# Nanobody swaps against CutA

The target is the divalent-cation tolerance protein CutA from Chlamydiota.

Target sequence: MSHKWPICVNKKGFVQIYWTCGSIGEAREIACYLVENHLVACANIIPNVESVYLWKEKLESGAEVKVIFKTREEKFEAVKETILQRCSYDVPEILQVPITDGHQPYLDWVASQMPKP

Starting nanobody, numbered sequentially along the chain: QVQLQESGGGLVQAGGSLRLSCAASGTIISISRMGWYRQAPGKERELVASISINGITKYADSVKGRFTISRDNAKNTVYLQMNSLKPEDTAVYYCAVLEARGFHSDKYDIYWGQGTQVTVSS

Here is the predicted structure of the unmutated complex.
Amino acid sequence: MSHKWPICVNKKGFVQIYWTCGSIGEAREIACYLVENHLVACANIIPNVESVYLWKEKLESGAEVKVIFKTREEKFEAVKETILQRCSYDVPEILQVPITDGHQPYLDWVASQMPKP
Amino acid sequence: QVQLQESGGGLVQAGGSLRLSCAASGTIISISRMGWYRQAPGKERELVASISINGITKYADSVKGRFTISRDNAKNTVYLQMNSLKPEDTAVYYCAVLEARGFHSDKYDIYWGQGTQVTVSS
């Protein structure tokens, strides 16, 4: 059994990408495109999200659809550009959230869905 | 309040070119799209071209290949390069700025410029 302290290495990790849009149809269409083109491993589509926010000092609310993608960090810019080109919102929520740890067989599956460039 | 300053209209012969510009100022924190609409006498105002904050353009079919829209985000200015002008392009051209409602919507408040006359003589 080795007692050697591991050398700190730089690794590209996995990320979740949060995207909010206005309709289930748009969510399905763009998610399918991203999966089919190997830009994301999968998408979770959450309909009936209620958004609450202030707009010009008035409280507003509306129904939206949230999509959560899992992919490699290096894919974020391509995923973002694809969404911006195809979605109806001009300024959609698109956020990258690092996955700091996870169930390794699941992460291996995520990696397997995105062949090398 | 958003204020729009348009320039570049005028009289030009068919086949000529004009370049419109429009600078937006004021409290502009959520401009989603800028563009140009036009209205000929007796007709409804129609989209000519628009460009999103991300650079995505839309053009009316009647102007594709002849008009080019661009924007300078640092100056909050939109430009419309109009080439190969035809008498049918004669109209008042309005700068438009679309402000997204709350970033959680595909609905917009639209702010309009005063309009600039473009006249294309045969």

Every structure and every change in binding described here comes from computation, not from measurement.

## Along the CDR loops

What do S30Q and S32P do in the nanobody's CDR1? Predicted binding is essentially unchanged. Neither the starting design nor this candidate settles into a reliable pose, so there are no contacts to compare, and the starting design remains the parent.

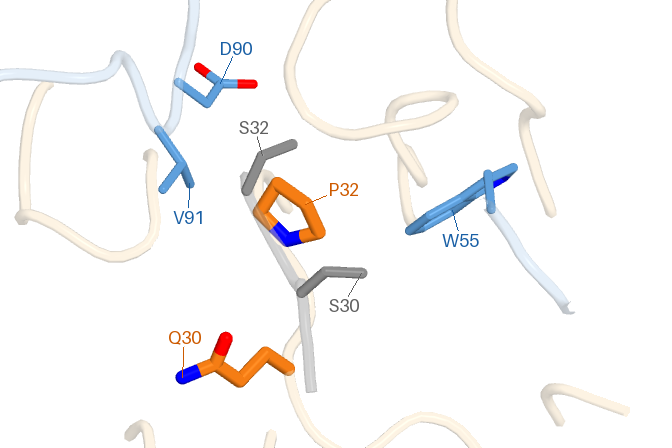
Swaps S30Q and S32P are shown with target Trp55, Asp90 and Val91, with old side chains in gray, new ones in orange and target residues in blue. Dashes in these pictures mark polar contacts in a single prediction; the description keeps to bonds found in a majority of the models.

How does S32F in CDR1 fare with G102R in CDR3? The candidate underperforms in silico. Both swaps add bulk, but without a dependable pose, contacts cannot explain the result.

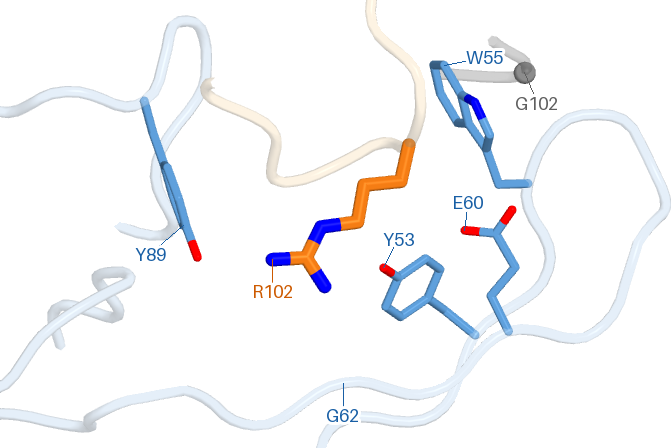
G102R is shown with target Tyr53, Trp55, Glu60 and Tyr89, the old binder laid onto the new pose.

What follows from I53L in CDR2 and S105Y in CDR3? Predicted binding is weaker. The nanobody's placement is still uncertain, so neither the reshaped aliphatic side chain nor the new ring can be judged separately.

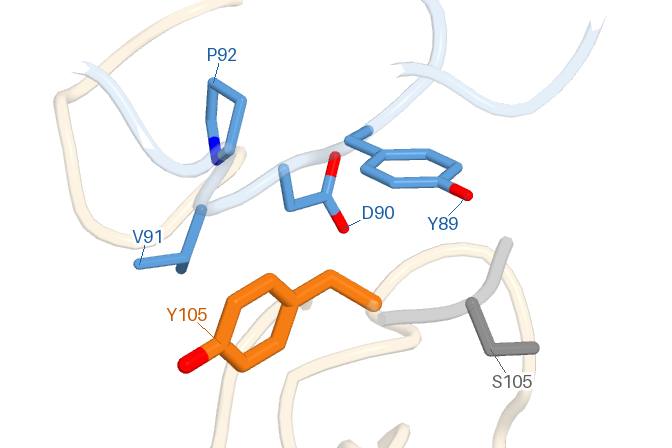
S105Y is shown with target Tyr89, Asp90, Val91 and Pro92.

What about I56V in CDR2 with F103G in CDR3? The modelled interaction gets much stronger, and this candidate becomes the parent. A credible pose appears, with binder Val56 resting against target Gln85 and binder Gly103 grazing target Glu64, Tyr89, Val91 and Pro92. Removing the phenyl ring may let CDR3 fit against this surface, although neither swap is tested alone.

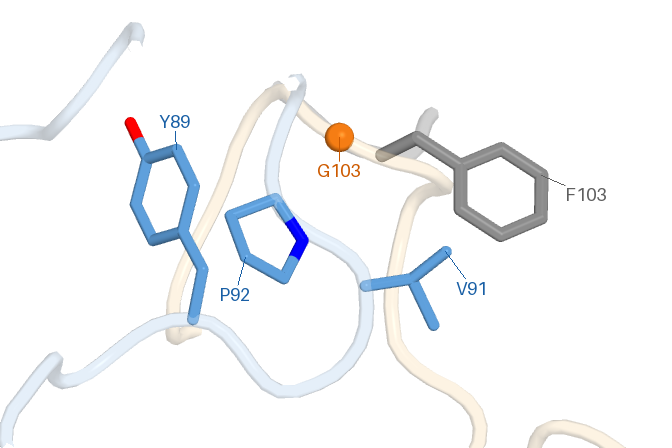
F103G is shown with target Tyr89, Val91 and Pro92.

## Around target Leu84 to Pro92

How does S105T in CDR3 affect the interaction? It is predicted to diminish binding. Serine and threonine both just brush target Tyr89, and binder His104 gains packing against target Ser51. These contacts do not account for the decline.

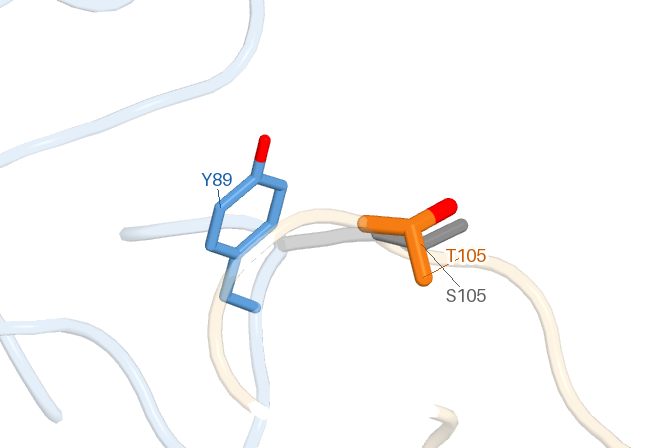
S105T is shown with target Tyr89.

What happens when I31S in CDR1 accompanies G103P in CDR3? Predicted binding is far weaker. In the parent, binder Ile31 lightly touches target Val91 and binder Gly103 skims the same patch, whereas the candidate has no reliable pose. Losing a hydrophobic side chain while stiffening CDR3 may be too much at once.

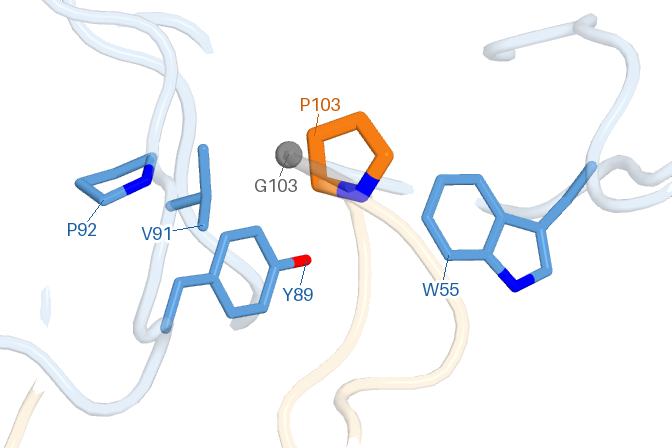
G103P is shown with target Trp55, Tyr89, Val91 and Pro92.

What is the effect of V56H in CDR2? The modelled interaction gets weaker. Valine only leans on target Gln85, while histidine packs against target Leu84 and Gln85 and hydrogen-bonds to target Glu81 and the Leu84 backbone. However, binder Asn54 loses its hydrogen bond to the target Asp90 backbone. The larger ring may shift CDR2, at a cost its new contacts do not repay.

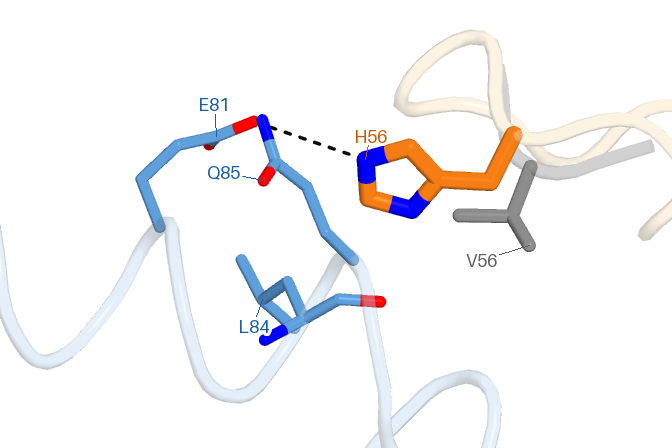
V56H is shown with target Glu81, Leu84 and Gln85.

How does G103P do alongside Y108R, both in CDR3? The pair underperforms in silico. Proline, like glycine, makes only glancing contact. Binder Tyr108 packs against and hydrogen-bonds to target Asp90, whereas arginine forms a salt bridge with it and a hydrogen bond to the target Ser88 backbone.

Elsewhere, binder Ile29 gains packing on target Trp55 and Lys56, and binder Ser32 bonds to Asp90. But binder Arg33 and Asn54 lose their bonds to Asp90, and binder Asp109 loses its salt bridge to Lys56. The new charge pair seems to come at the expense of an existing network.

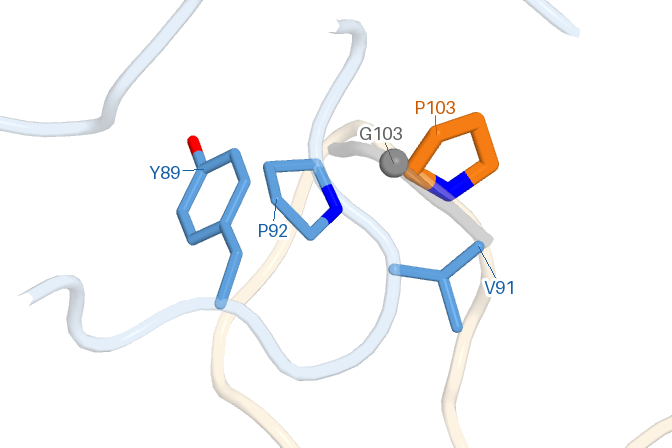
G103P is shown with target Tyr89, Val91 and Pro92.

Where does A100M in CDR3 lead? It is predicted to be damaging. Alanine scarcely reaches target Trp55, while methionine packs against target Val91, and binder Ser32 gains contact with target Asp90. Yet binder Asp106 loses its packing on target Ser88, and binder Tyr108 its hydrogen bond to Asp90. The long side chain may reach Val91 only by disturbing the rest of the loop.

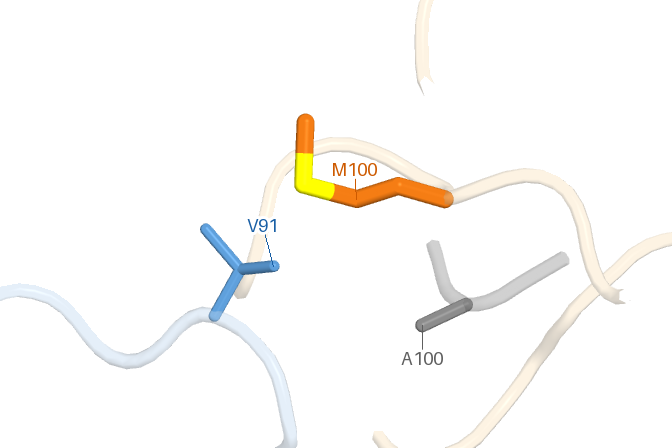
A100M is shown with target Val91.

## Target Lys56, Asp90 and their neighbors

What comes of R33S in CDR1 with D109T in CDR3? The pair is predicted to diminish binding sharply. In the parent, binder Arg33 forms a salt bridge with target Asp90, and binder Asp109 forms one with target Lys56. Short, neutral side chains can supply neither, which plausibly explains why no trustworthy pose remains.

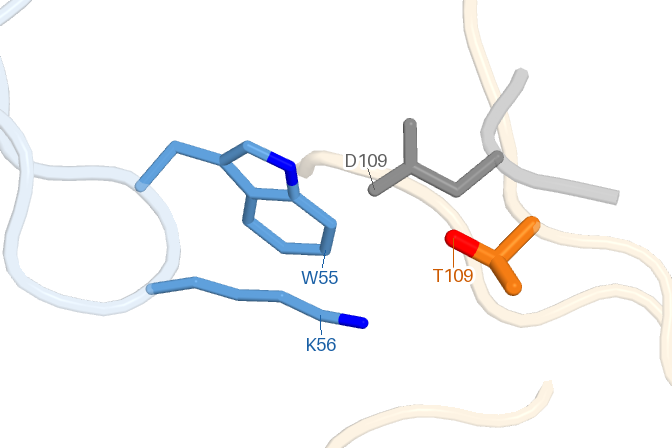
D109T is shown with target Trp55 and Lys56.

How do E99W and H104M in CDR3 compare with the parent? They underperform badly in silico. Binder Glu99 lies against target Trp55 and pairs with the charge of target Lys56. Binder His104 packs on target Tyr53 and Glu64, hydrogen-bonds to Glu64, and bonds through its backbone to target Tyr89. The largely hydrophobic replacements give up this side-chain polarity, and the pose becomes uncertain, though either swap could be responsible.

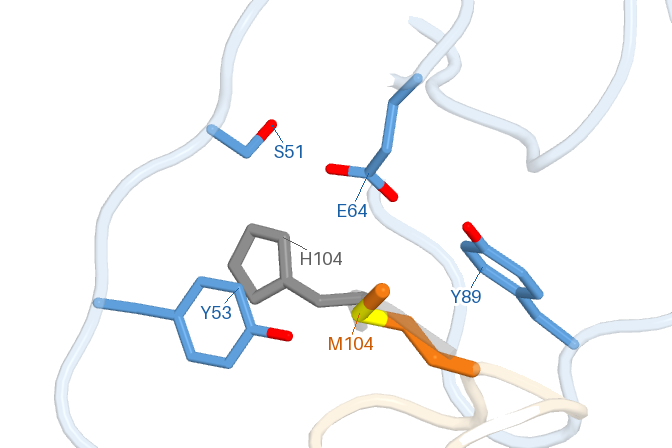
H104M is shown with target Ser51, Tyr53, Glu64 and Tyr89, the variant laid onto the parent's pose.

What does I31S in CDR1 do by itself? Predicted binding is weaker. Isoleucine's light touch on target Val91 gives way to no lasting contact, although binder Ile53 gains packing on target Asp90. Isoleucine may offer useful hydrophobic cover or support the loop's shape. The decline is smaller than with G103P added, suggesting that both swaps contributed to that earlier result.

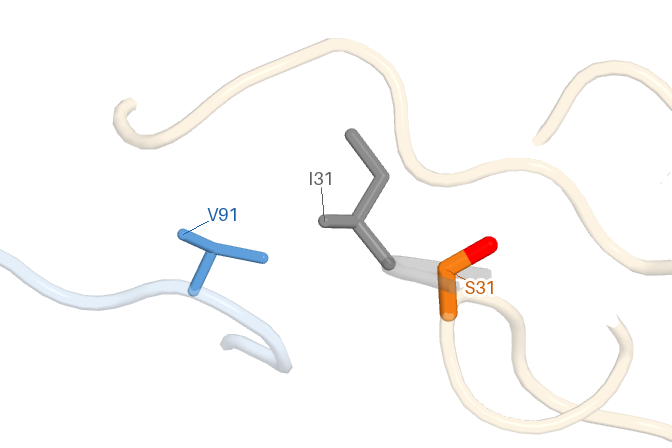
I31S is shown with target Val91.

What results from N54L in CDR2 and Y111N in CDR3? The modelled interaction gets much weaker. In the parent, binder Asn54 packs on target Leu84 and hydrogen-bonds to the target Asp90 backbone, while binder Tyr111 hydrogen-bonds to target Lys56. Leucine has no polar group and asparagine lacks tyrosine's reach, which may be why the candidate has no dependable pose.

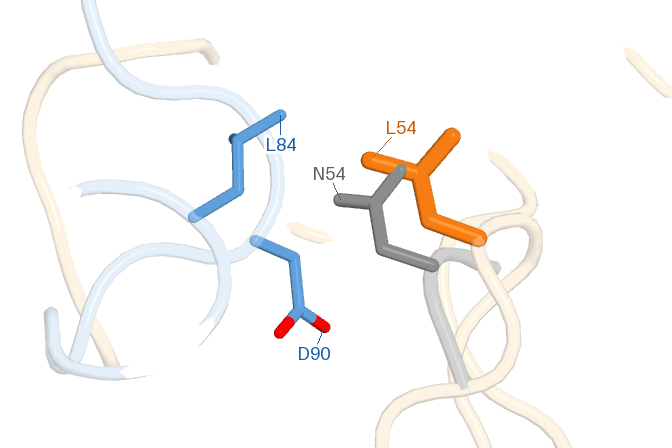
N54L is shown with target Leu84 and Asp90.

And how do N54G and Y111F fare at the same positions? They are predicted to be severely damaging, and the pose is again unreliable. Phenylalanine keeps the ring but lacks the hydroxyl for target Lys56, and glycine offers no side chain to target Leu84 or Asp90. Both candidates hint that these polar groups matter, without showing which matters more.

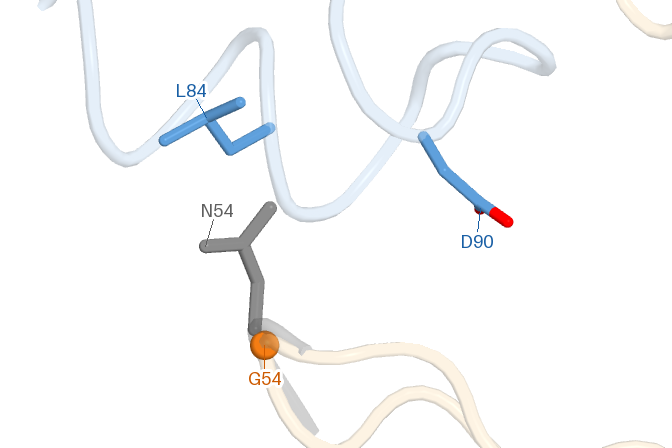
N54G is shown with target Leu84 and Asp90.

What happens with S52M in CDR2 and Y108H in CDR3? Predicted binding is much weaker. Binder Ser52 just grazes target Asp90, while binder Tyr108 packs against it and donates a hydrogen bond. No convincing pose survives the swaps. Methionine may crowd the acidic site, or histidine may be too short to stand in for tyrosine.

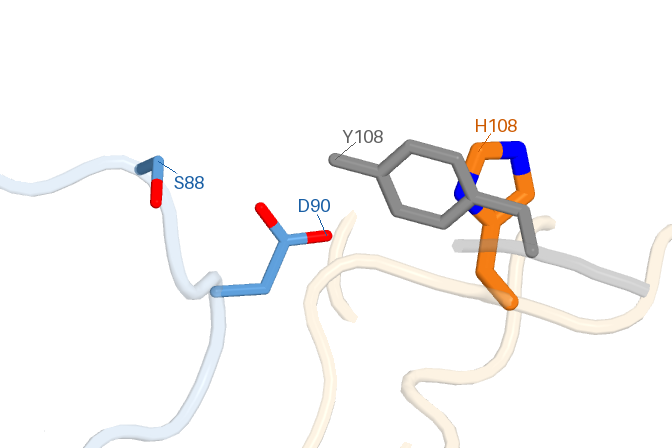
Y108H is shown with target Ser88 and Asp90.

## The loop at target Asp90 and Val91

What does A100P do in CDR3? It is predicted to boost binding, and the candidate becomes the parent. Alanine's faint contact with target Trp55 is replaced by proline packing against target Val91. Methionine reaches the same residue, but proline does so without the accompanying losses. Its compact ring probably fits better and may steady the loop.

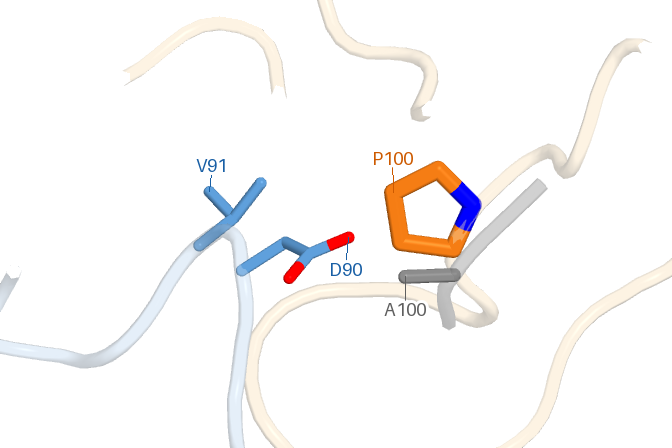
A100P is shown with target Asp90 and Val91.

How do G103A and Y111R in CDR3 turn out? The modelled interaction gets far weaker, with no reliable pose. In the parent, binder Gly103 skims target Glu64, Tyr89 and Val91 through Glu93, and binder Tyr111 hydrogen-bonds to target Lys56. Arginine could repel that lysine, and alanine could restrict the loop, but their effects cannot be separated.

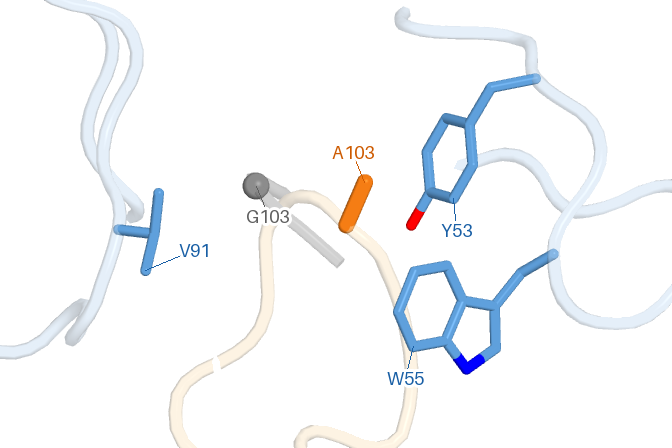
G103A is shown with target Tyr53, Trp55 and Val91.

What is the outcome of S52N with I53L in CDR2? The candidate outperforms the parent in silico and takes its place. Where binder Ser52 hardly reaches target Asp90, asparagine packs against it and forms a hydrogen bond. Binder Ile53 has no consistent contact in this parent, whereas leucine also packs on Asp90. A longer hydrogen-bond donor beside a reshaped aliphatic group seems to suit the site, although the credit belongs to the pair.

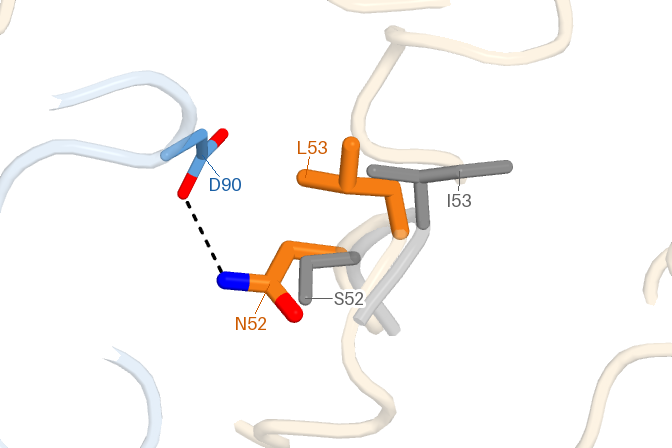
S52N and I53L are shown with target Asp90.

What do P100H and G103M do in CDR3? Together they are predicted to diminish binding greatly. Histidine trades proline's packing on target Val91 for packing and a hydrogen bond at target Asp90. Methionine presses against target Trp55 and Val91, where glycine only skims the surface.

Binder Leu53 gains contact with Val91, and the binder His104 backbone bonds to target Tyr53. However, binder Glu99 and Arg101 both lose their packing on Trp55, and Arg101 loses its salt bridge to target Glu60. The added bulk appears to displace more valuable interactions.

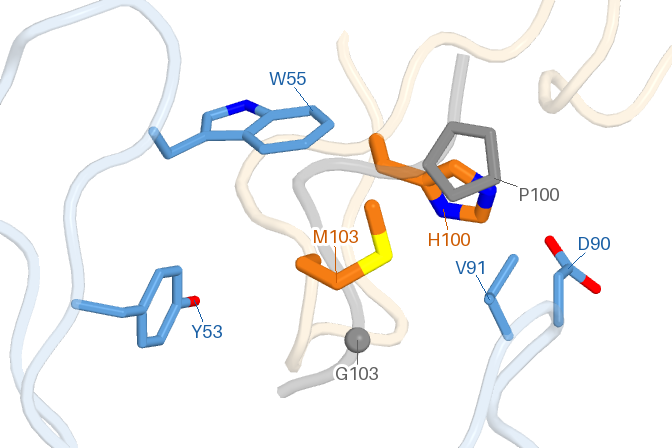
P100H and G103M are shown with target Tyr53, Trp55, Asp90 and Val91.

## The whole interface

The best design carries I56V, F103G, A100P, S52N and I53L. Its predicted binding is far stronger than the starting design's, and its interface is modelled with moderate confidence.

Final sequence: QVQLQESGGGLVQAGGSLRLSCAASGTIISISRMGWYRQAPGKERELVASINLNGVTKYADSVKGRFTISRDNAKNTVYLQMNSLKPEDTAVYYCAVLEPRGGHSDKYDIYWGQGTQVTVSS

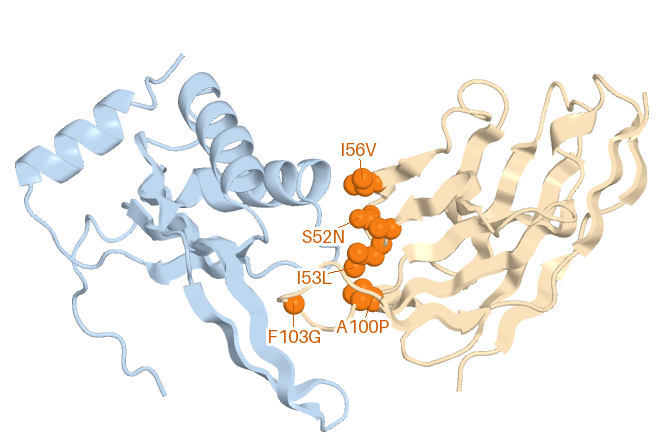
The final complex is shown with the target in pale blue, the binder in pale orange and the changed side chains as orange spheres.

What does CutA want from a binder? The predictions favor surrounding target Asp90 with a positive charge from binder Arg33, hydrogen bonds from Asn52 and Tyr108, and packing from Leu53. At target Lys56, they favor the acidic binder residues Glu99 and Asp109 and the hydroxyl of Tyr111. Binder Arg101 pairs with target Glu60 and joins Glu99 against target Trp55, while binder His104 packs on target Tyr53 and bonds to Glu64.

Compact side chains are favored elsewhere: binder Pro100 against target Val91, Asn54 and Val56 along the helix bearing target Leu84 and Gln85, and glycine at binder position 103. Binder Ile31 and Ser105 are also best kept. Many of these preferences rest on paired swaps or modelled contacts alone. Overall, the predictions argue against stripping polar partners from target Asp90 and Lys56, and against bulky swaps that gain local contacts while breaking established ones.